# A nanobody against an NlpC/P60 domain-containing protein

The site on this NlpC/P60 domain-containing protein poses a mixed chemical problem. Loops, a short helical stretch and a strand place aliphatic side chains close to charges of both signs and to exposed backbone. A binder has to cover that surface while compensating any polar group it takes away from water. All structures and binding effects here are computed predictions, not experimental findings.

Target sequence: MPADPPTAAQVLGVARRLHDVVYVWGGVSTYGIDCSGLVHLAWRRFGVRLPRDADDQARATTPLALGEERPGDLYFFARPGRGVHHIGFVSAYPGARRQMLHACYTRRRVIDEPLAGDRADTLVAVHRVSDGRVSALGAD

Starting nanobody: QVQLQESGGGLVQAGGSLRLSCAASGSSIRGLLMGWYRQAPGKQREFVAISRNDYINYAGSVKGRFTISRDNAKNTVYLQMNSLEPEDTAVYYCNVLDDSETYWGQGTQVTVSA

Computed backbone of the complex, before any changes:
Amino acid sequence: MPADPPTAAQVLGVARRLHDVVYVWGGVSTYGIDCSGLVHLAWRRFGVRLPRDADDQARATTPLALGEERPGDLYFFARPGRGVHHIGFVSAYPGARRQMLHACYTRRRVIDEPLAGDRADTLVAVHRVSDGRVSALGAD
Amino acid sequence: QVQLQESGGGLVQAGGSLRLSCAASGSSIRGLLMGWYRQAPGKQREFVAISRNDYINYAGSVKGRFTISRDNAKNTVYLQMNSLEPEDTAVYYCNVLDDSETYWGQGTQVTVSA
């Protein structure tokens, strides 16, 4: 029997260990990582294969109501006239000030910071990696 | 700080249409993230549609039948619902994210009869 599927909190725990890893466009390693690379790598450690790019990750995950997000869920960002350009992990509990763990180009590294300023202004969705995904359970 | 009021619900036969309105007061909705959600008795609240600027997304179950739009001059978000089915029966809620706070309306009942 395969191991139990990971919780979003366990995946977030893996992503937190990458705090301060330098931002590298196209990166998916401890030597350098980009926004969707962080999400891809963290879920990959538990055998969950999300798409590599942020817009595909948005399409592959389940939209939630604003305010119902929990740690390990995903924030998505888009500018007017463009598709999704950024993604990060929800890192605060419901009821607290919103926080995001993400690989940030501006700060040049993986950081956990309040969801404010430009990020708050470009937020377009919150999604969850749903139970319906292929997991470490095998090919059934 | 933002107050939302949904309207336009009612009883409609399958195949019919309804247009829901979500009127906002207390702040402009221009550039804000707004969404529609629904909850049937005994079920969890479910995502329907979300909009910010030209970004729009729909739940798969309503795509092609429902359209979210907004009129900034009237400070109102709409949900046009076409080809309604009994499974669309629910209380419909709108919400808005303003300055990190999420505000919800009180909901409007939509009932679709066979």

Numbering runs sequentially along each chain and follows no antibody scheme. Each round makes one mutation in the best design so far, called the reference, and is judged against it.

## CDR2 and the target's helix and strand

Round 1 makes Y55E in the starting nanobody, and the calculation strongly disfavors it. The binder's Tyr55 rests against the target's Ala78 and Val124, whereas the glutamate variant cannot be placed reliably on the target. Those two small nonpolar side chains offer a carboxylate no compensation for lost water, which probably makes it a poor substitute for the ring.

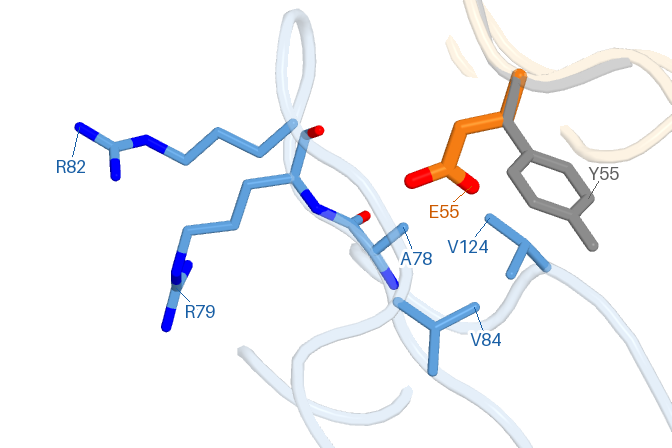
Y55E laid onto the reference pose, with the old side chain gray, the new one orange, and target residues including Ala78, Val84 and Val124 blue. In every panel, a dashed line is a polar contact in that particular model; the description keeps to bonds found in a majority of the models.

In round 2, R52K is predicted to bind far worse. The binder's Arg52 hydrogen-bonds to the backbone of the target's Ala120, Asp121 and Leu123 and lies against Asp121 and Val124. With lysine, no dependable complex emerges. The positive charge is retained, so the likely loss is the flat guanidinium group, whose spread of donors can reach several carbonyls at once.

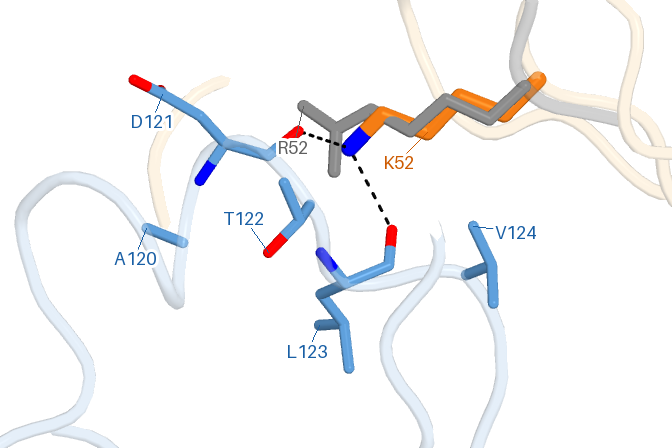
R52K beside the target segment from Ala120 to Val124.

## CDR3 beside the target's Arg98

Round 3 introduces S100D, which is expected to enhance affinity. The binder's Ser100 uses its backbone to hydrogen-bond to the target's Arg98. Aspartate keeps that bond and adds a salt bridge to the same arginine, a plausible source of the gain. The S100D design becomes the reference.

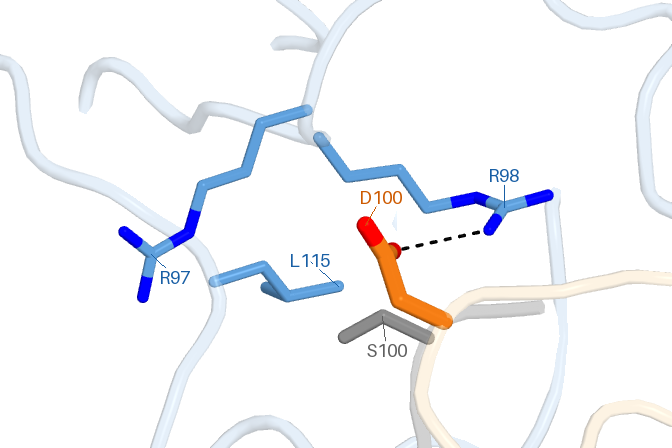
S100D with the target's Arg97, Arg98 and Leu115.

## CDR2 and the target's backbone

With R52Y in round 4, computed binding goes down sharply. Arginine's bonds to the backbone of the target's Ala120, Asp121 and Leu123 give way to an uncertain binding mode. Tyrosine is large and has a flat group of its own, but its single hydroxyl presumably cannot reproduce that network.

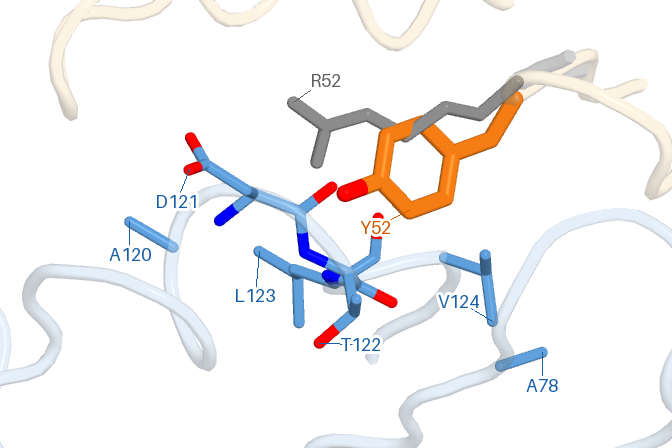
R52Y laid onto the reference pose, near the target's Ala78 and Ala120 to Val124.

Round 5 tries R52E, and this too is heavily disfavored by the calculation. The model finds no convincing placement for the variant. Glutamate has no side-chain donor for the backbone that arginine engages, and it would bring negative charge toward the target's Asp121; either could contribute.

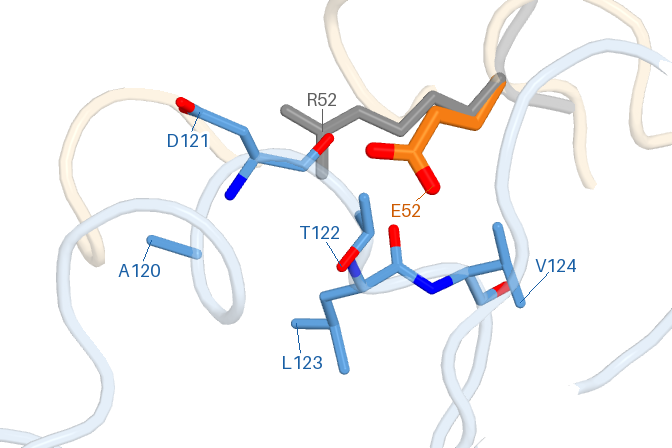
R52E overlaid on the reference pose, alongside target residues Ala120 to Val124.

D54E, in round 6, is predicted to bind worse. The binder's Asp54 sits against the target's Pro80 and hydrogen-bonds to the backbone of Gly81. Glutamate preserves both interactions and adds contact with Gly81, so the contacts do not explain the decline. The cost of ordering a longer side chain is one possibility. Asp54 stays.

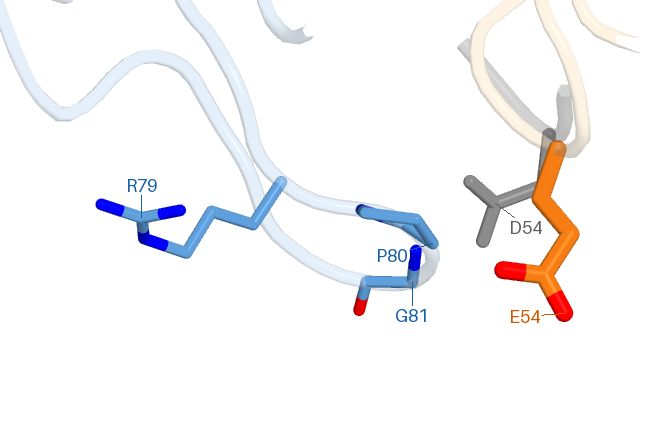
D54E next to the target's Arg79, Pro80 and Gly81.

## The CDR3 charge pair

Round 7 makes D100V, which is expected to reduce affinity substantially. Valine retains the binder's backbone hydrogen bond to the target's Arg98 but cannot form aspartate's salt bridge. Serine, aspartate and valine all make the backbone bond, which points to the carboxylate as the feature that sets aspartate apart.

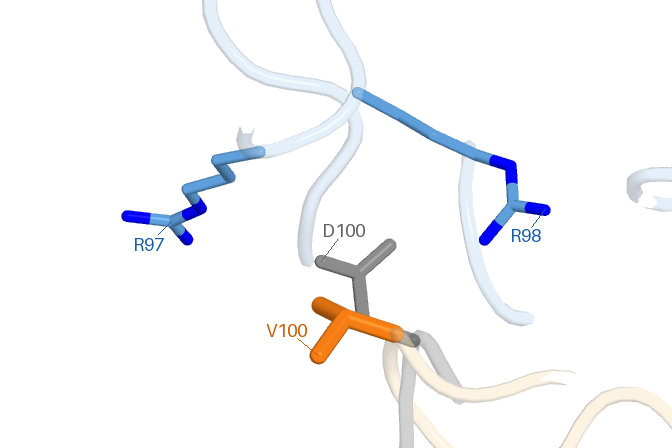
D100V with the target's Arg97 and Arg98.

## The surface around the target's Leu66 and Val124

Round 8 puts L33W into CDR1, and computed binding falls steeply. The binder's Leu33 nestles among the target's Leu66, Leu123 and Val124, spanning loop and strand. The tryptophan variant has no well-defined bound arrangement. Indole is also hydrophobic, so its bulk and shape are the likelier difficulty.

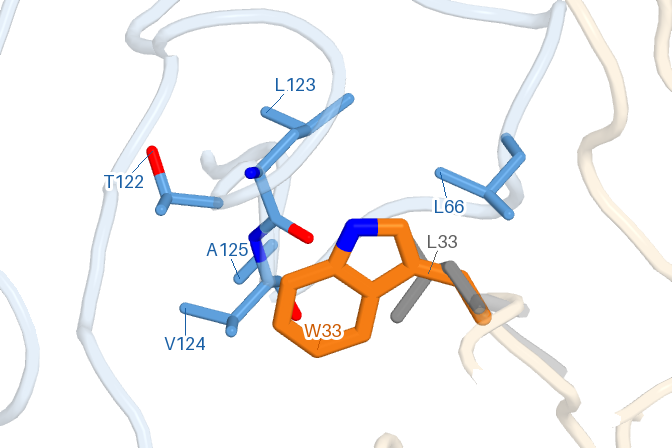
L33W laid onto the reference pose, with the target's Leu66 and Thr122 to Ala125.

The calculation strongly disfavors Y55R in round 9. In the current reference, the binder's Tyr55 contacts the target's Val84 and Val124; with arginine, the docking becomes unreliable. Charges of both signs have now fared badly here, suggesting that this patch prefers an uncharged ring against its valines.

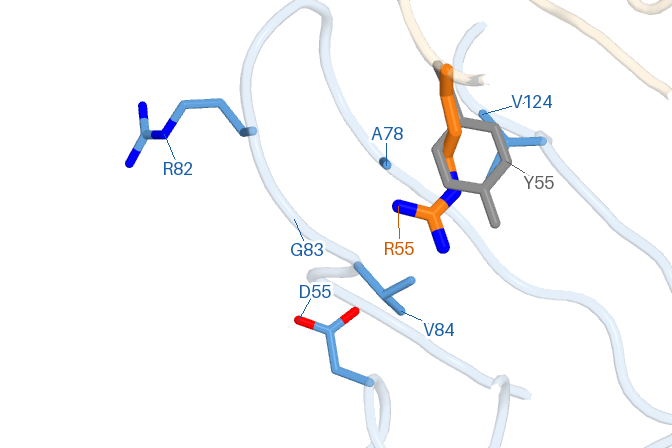
The binder's Y55R among target residues including Ala78, Arg82, Val84 and Val124.

In round 10, L33I is predicted to bind much worse. Isoleucine still reaches the target's Leu66 and Leu123 but loses leucine's contact with Val124. The two side chains are isomers, with isoleucine branching nearer the backbone. Taken with the tryptophan result, this suggests that position 33 depends on a particular shape as well as on hydrophobicity.

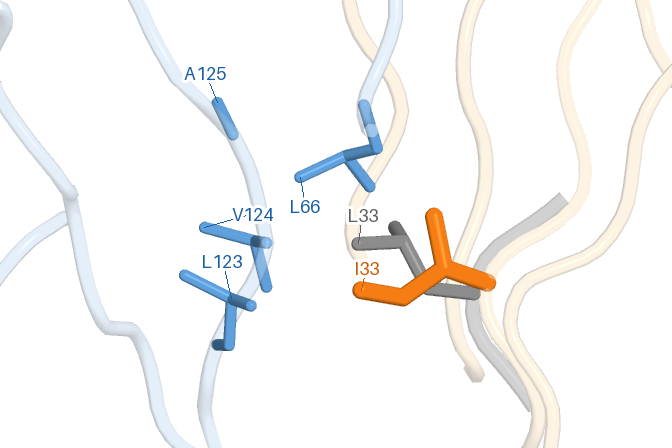
L33I with the target's Leu66, Leu123, Val124 and Ala125.

Round 11 tests I50M in CDR2, and a large loss of affinity is expected. The binder's Ile50 leans on the target's Leu66, while methionine meets Ala125 instead. Elsewhere, the binder's Thr102 also loses contact with Leu66, and its Asn57 gains a hydrogen bond to the target's His127. The new interactions apparently do not make up for a less enclosed Leu66.

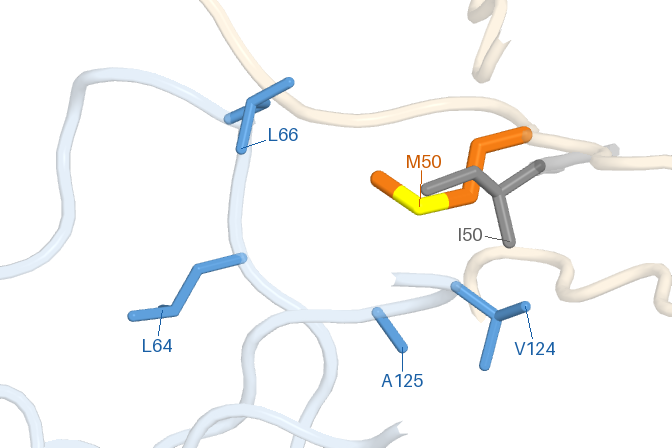
I50M near the target's Leu64, Leu66, Val124 and Ala125.

L97Q in CDR3, the mutation of round 12, sends computed binding far down. The binder's Leu97 only grazes the target's Leu66, Arg98 and Leu123, yet glutamine leaves the model without a trustworthy complex. Such light contacts hardly account for so large an effect, though a polar amide may be unwelcome beside the two target leucines.

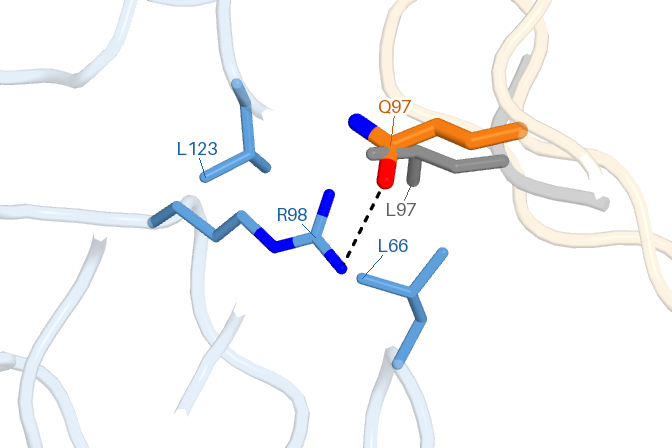
L97Q with the target's Leu66, Arg98 and Leu123.

## CDR2 near the target's Pro80

Round 13 makes D54N, which is predicted to bind far worse. Asparagine touches the target's Gly81 but loses both aspartate's hydrogen bond to that backbone and its contact with Pro80. A carboxylate is generally a stronger acceptor for a backbone NH than an amide is. Since glutamate is also disfavored, though less severely, both charge and length seem to matter.

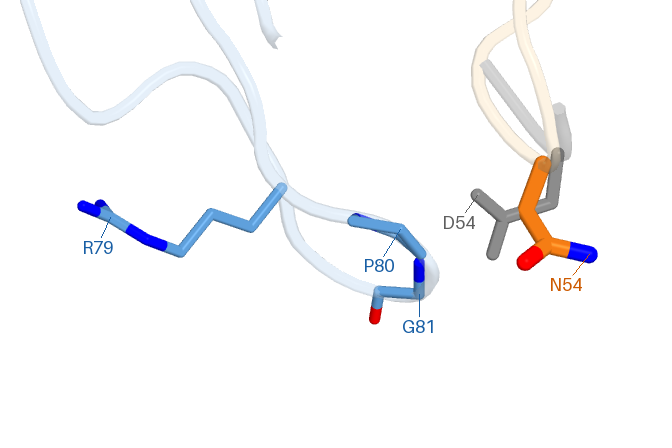
D54N beside the target loop of Arg79, Pro80 and Gly81.

Round 14 makes N53R, which is favored by the calculation. The binder's Asn53 lies against the target's Pro80. Arginine exchanges that contact for a salt bridge with the target's Asp121 and a hydrogen bond to its backbone, probably because it has both the reach and the complementary charge. The reference now carries N53R and S100D.

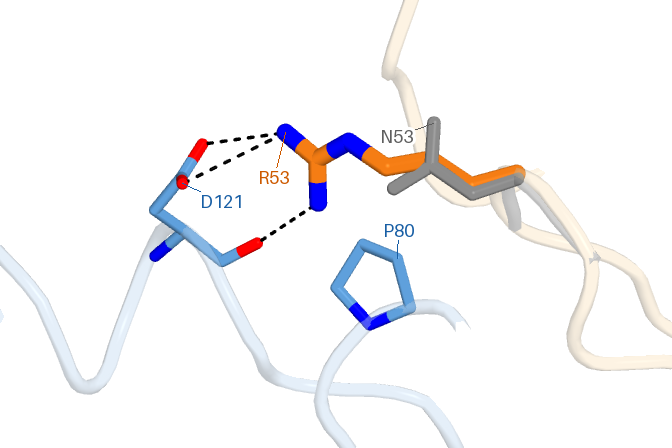
N53R with the target's Pro80 and Asp121.

## Around the target's Arg98 and Asp121

Round 15 repeats D100V on this new reference, and computed binding again drops a long way. This time both the salt bridge and the backbone hydrogen bond to the target's Arg98 disappear, leaving valine only a glancing contact. The binder's Arg52 gains a salt bridge with the target's Asp121, but that appears insufficient to offset the loss.

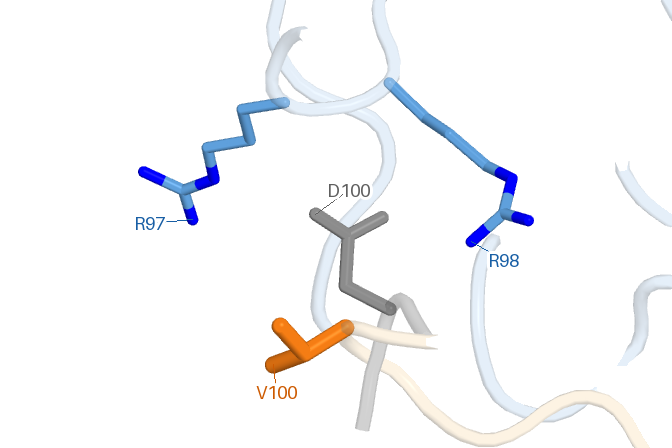
D100V in the design carrying N53R, beside the target's Arg97 and Arg98.

In round 16, R52G is expected to reduce affinity greatly. Glycine removes the side chain that bonds to the backbone of the target's Ala120, Asp121 and Leu123, and the variant has no credible docked position. Added loop flexibility may contribute, but the missing guanidinium is what all four replacements at this position have in common.

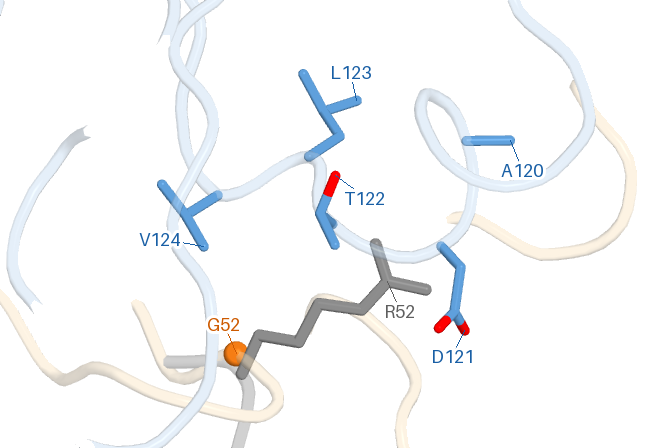
R52G superposed on the reference pose, with target residues Ala120 to Val124.

Round 17 brings T102V to CDR3, and computed binding goes up. The binder's Thr102 contacts the target's Leu66 and Gly67 and hydrogen-bonds to Arg98. Valine, with a methyl in place of the hydroxyl, keeps only the Leu66 contact. Meanwhile the binder's Asn95 gains a hydrogen bond to the Leu66 backbone, and its Asp100 settles against the target's Arg97 and Arg98. The benefit may come from these neighboring adjustments, from a more nonpolar partner for Leu66, or from both. T102V is kept.

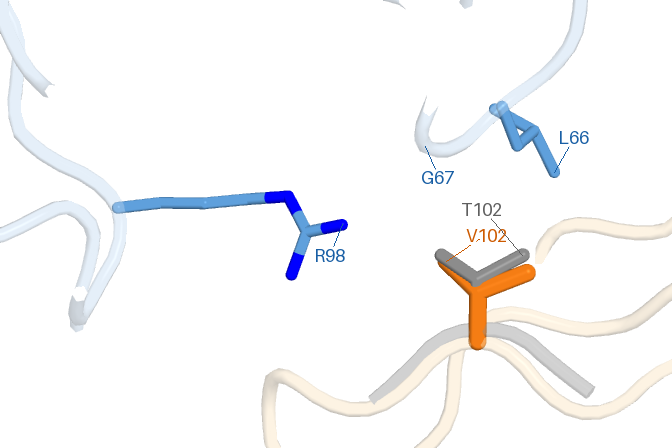
T102V with the target's Leu66, Gly67 and Arg98.

## The whole interface

The best design combines N53R, S100D and T102V. It is predicted to bind far better than the starting nanobody, and its interface is modelled with confidence.

Final sequence: QVQLQESGGGLVQAGGSLRLSCAASGSSIRGLLMGWYRQAPGKQREFVAISRRDYINYAGSVKGRFTISRDNAKNTVYLQMNSLEPEDTAVYYCNVLDDDEVYWGQGTQVTVSA

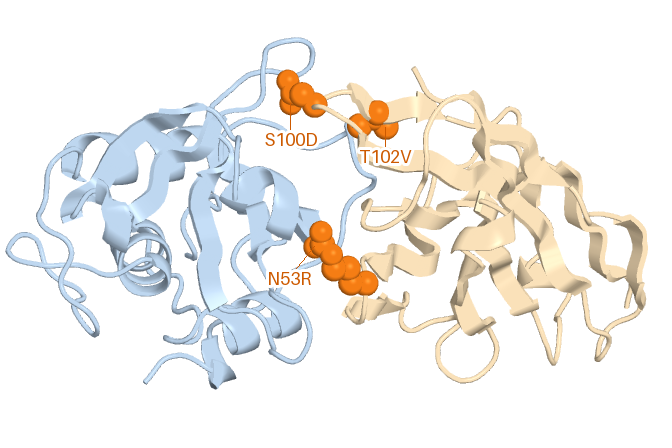
The final complex, with the target pale blue, the binder pale orange, and the side chains introduced by N53R, S100D and T102V as orange spheres.

The predictions favor a closely fitted nonpolar cover over the target's Leu66, Leu123 and Val124. On the binder, that means Leu33, Ile50, the ring of Tyr55 and a small aliphatic residue, valine, at 102, with Leu97 retained despite its light contact. The binder's framework residues Tyr37, Phe47 and Trp104 extend the cover to the target's Pro63 and Ala65, and its Arg45 pairs with the target's Glu68, although no round tests these positions.

Around that center, the calculation prefers specific polar partners on the binder: Arg52 for the target backbone at Ala120, Asp121 and Leu123, the short carboxylate of Asp54 for the Gly81 backbone, and Asp100 for the target's Arg98. It also favors arginine at 53, which keeps its hydrogen bond to the Asp121 backbone in the final model, though its salt bridge is no longer present.

The predictions argue against putting charged or amide side chains in place of Tyr55 and Leu97, respectively, against enlarging Leu33 or exchanging Ile50 for methionine, and against removing the carboxylate at 54 or 100. Even conservative swaps call for caution, since lysine at 52, isoleucine at 33 and glutamate at 54 each preserve the chemical class and still lower computed binding.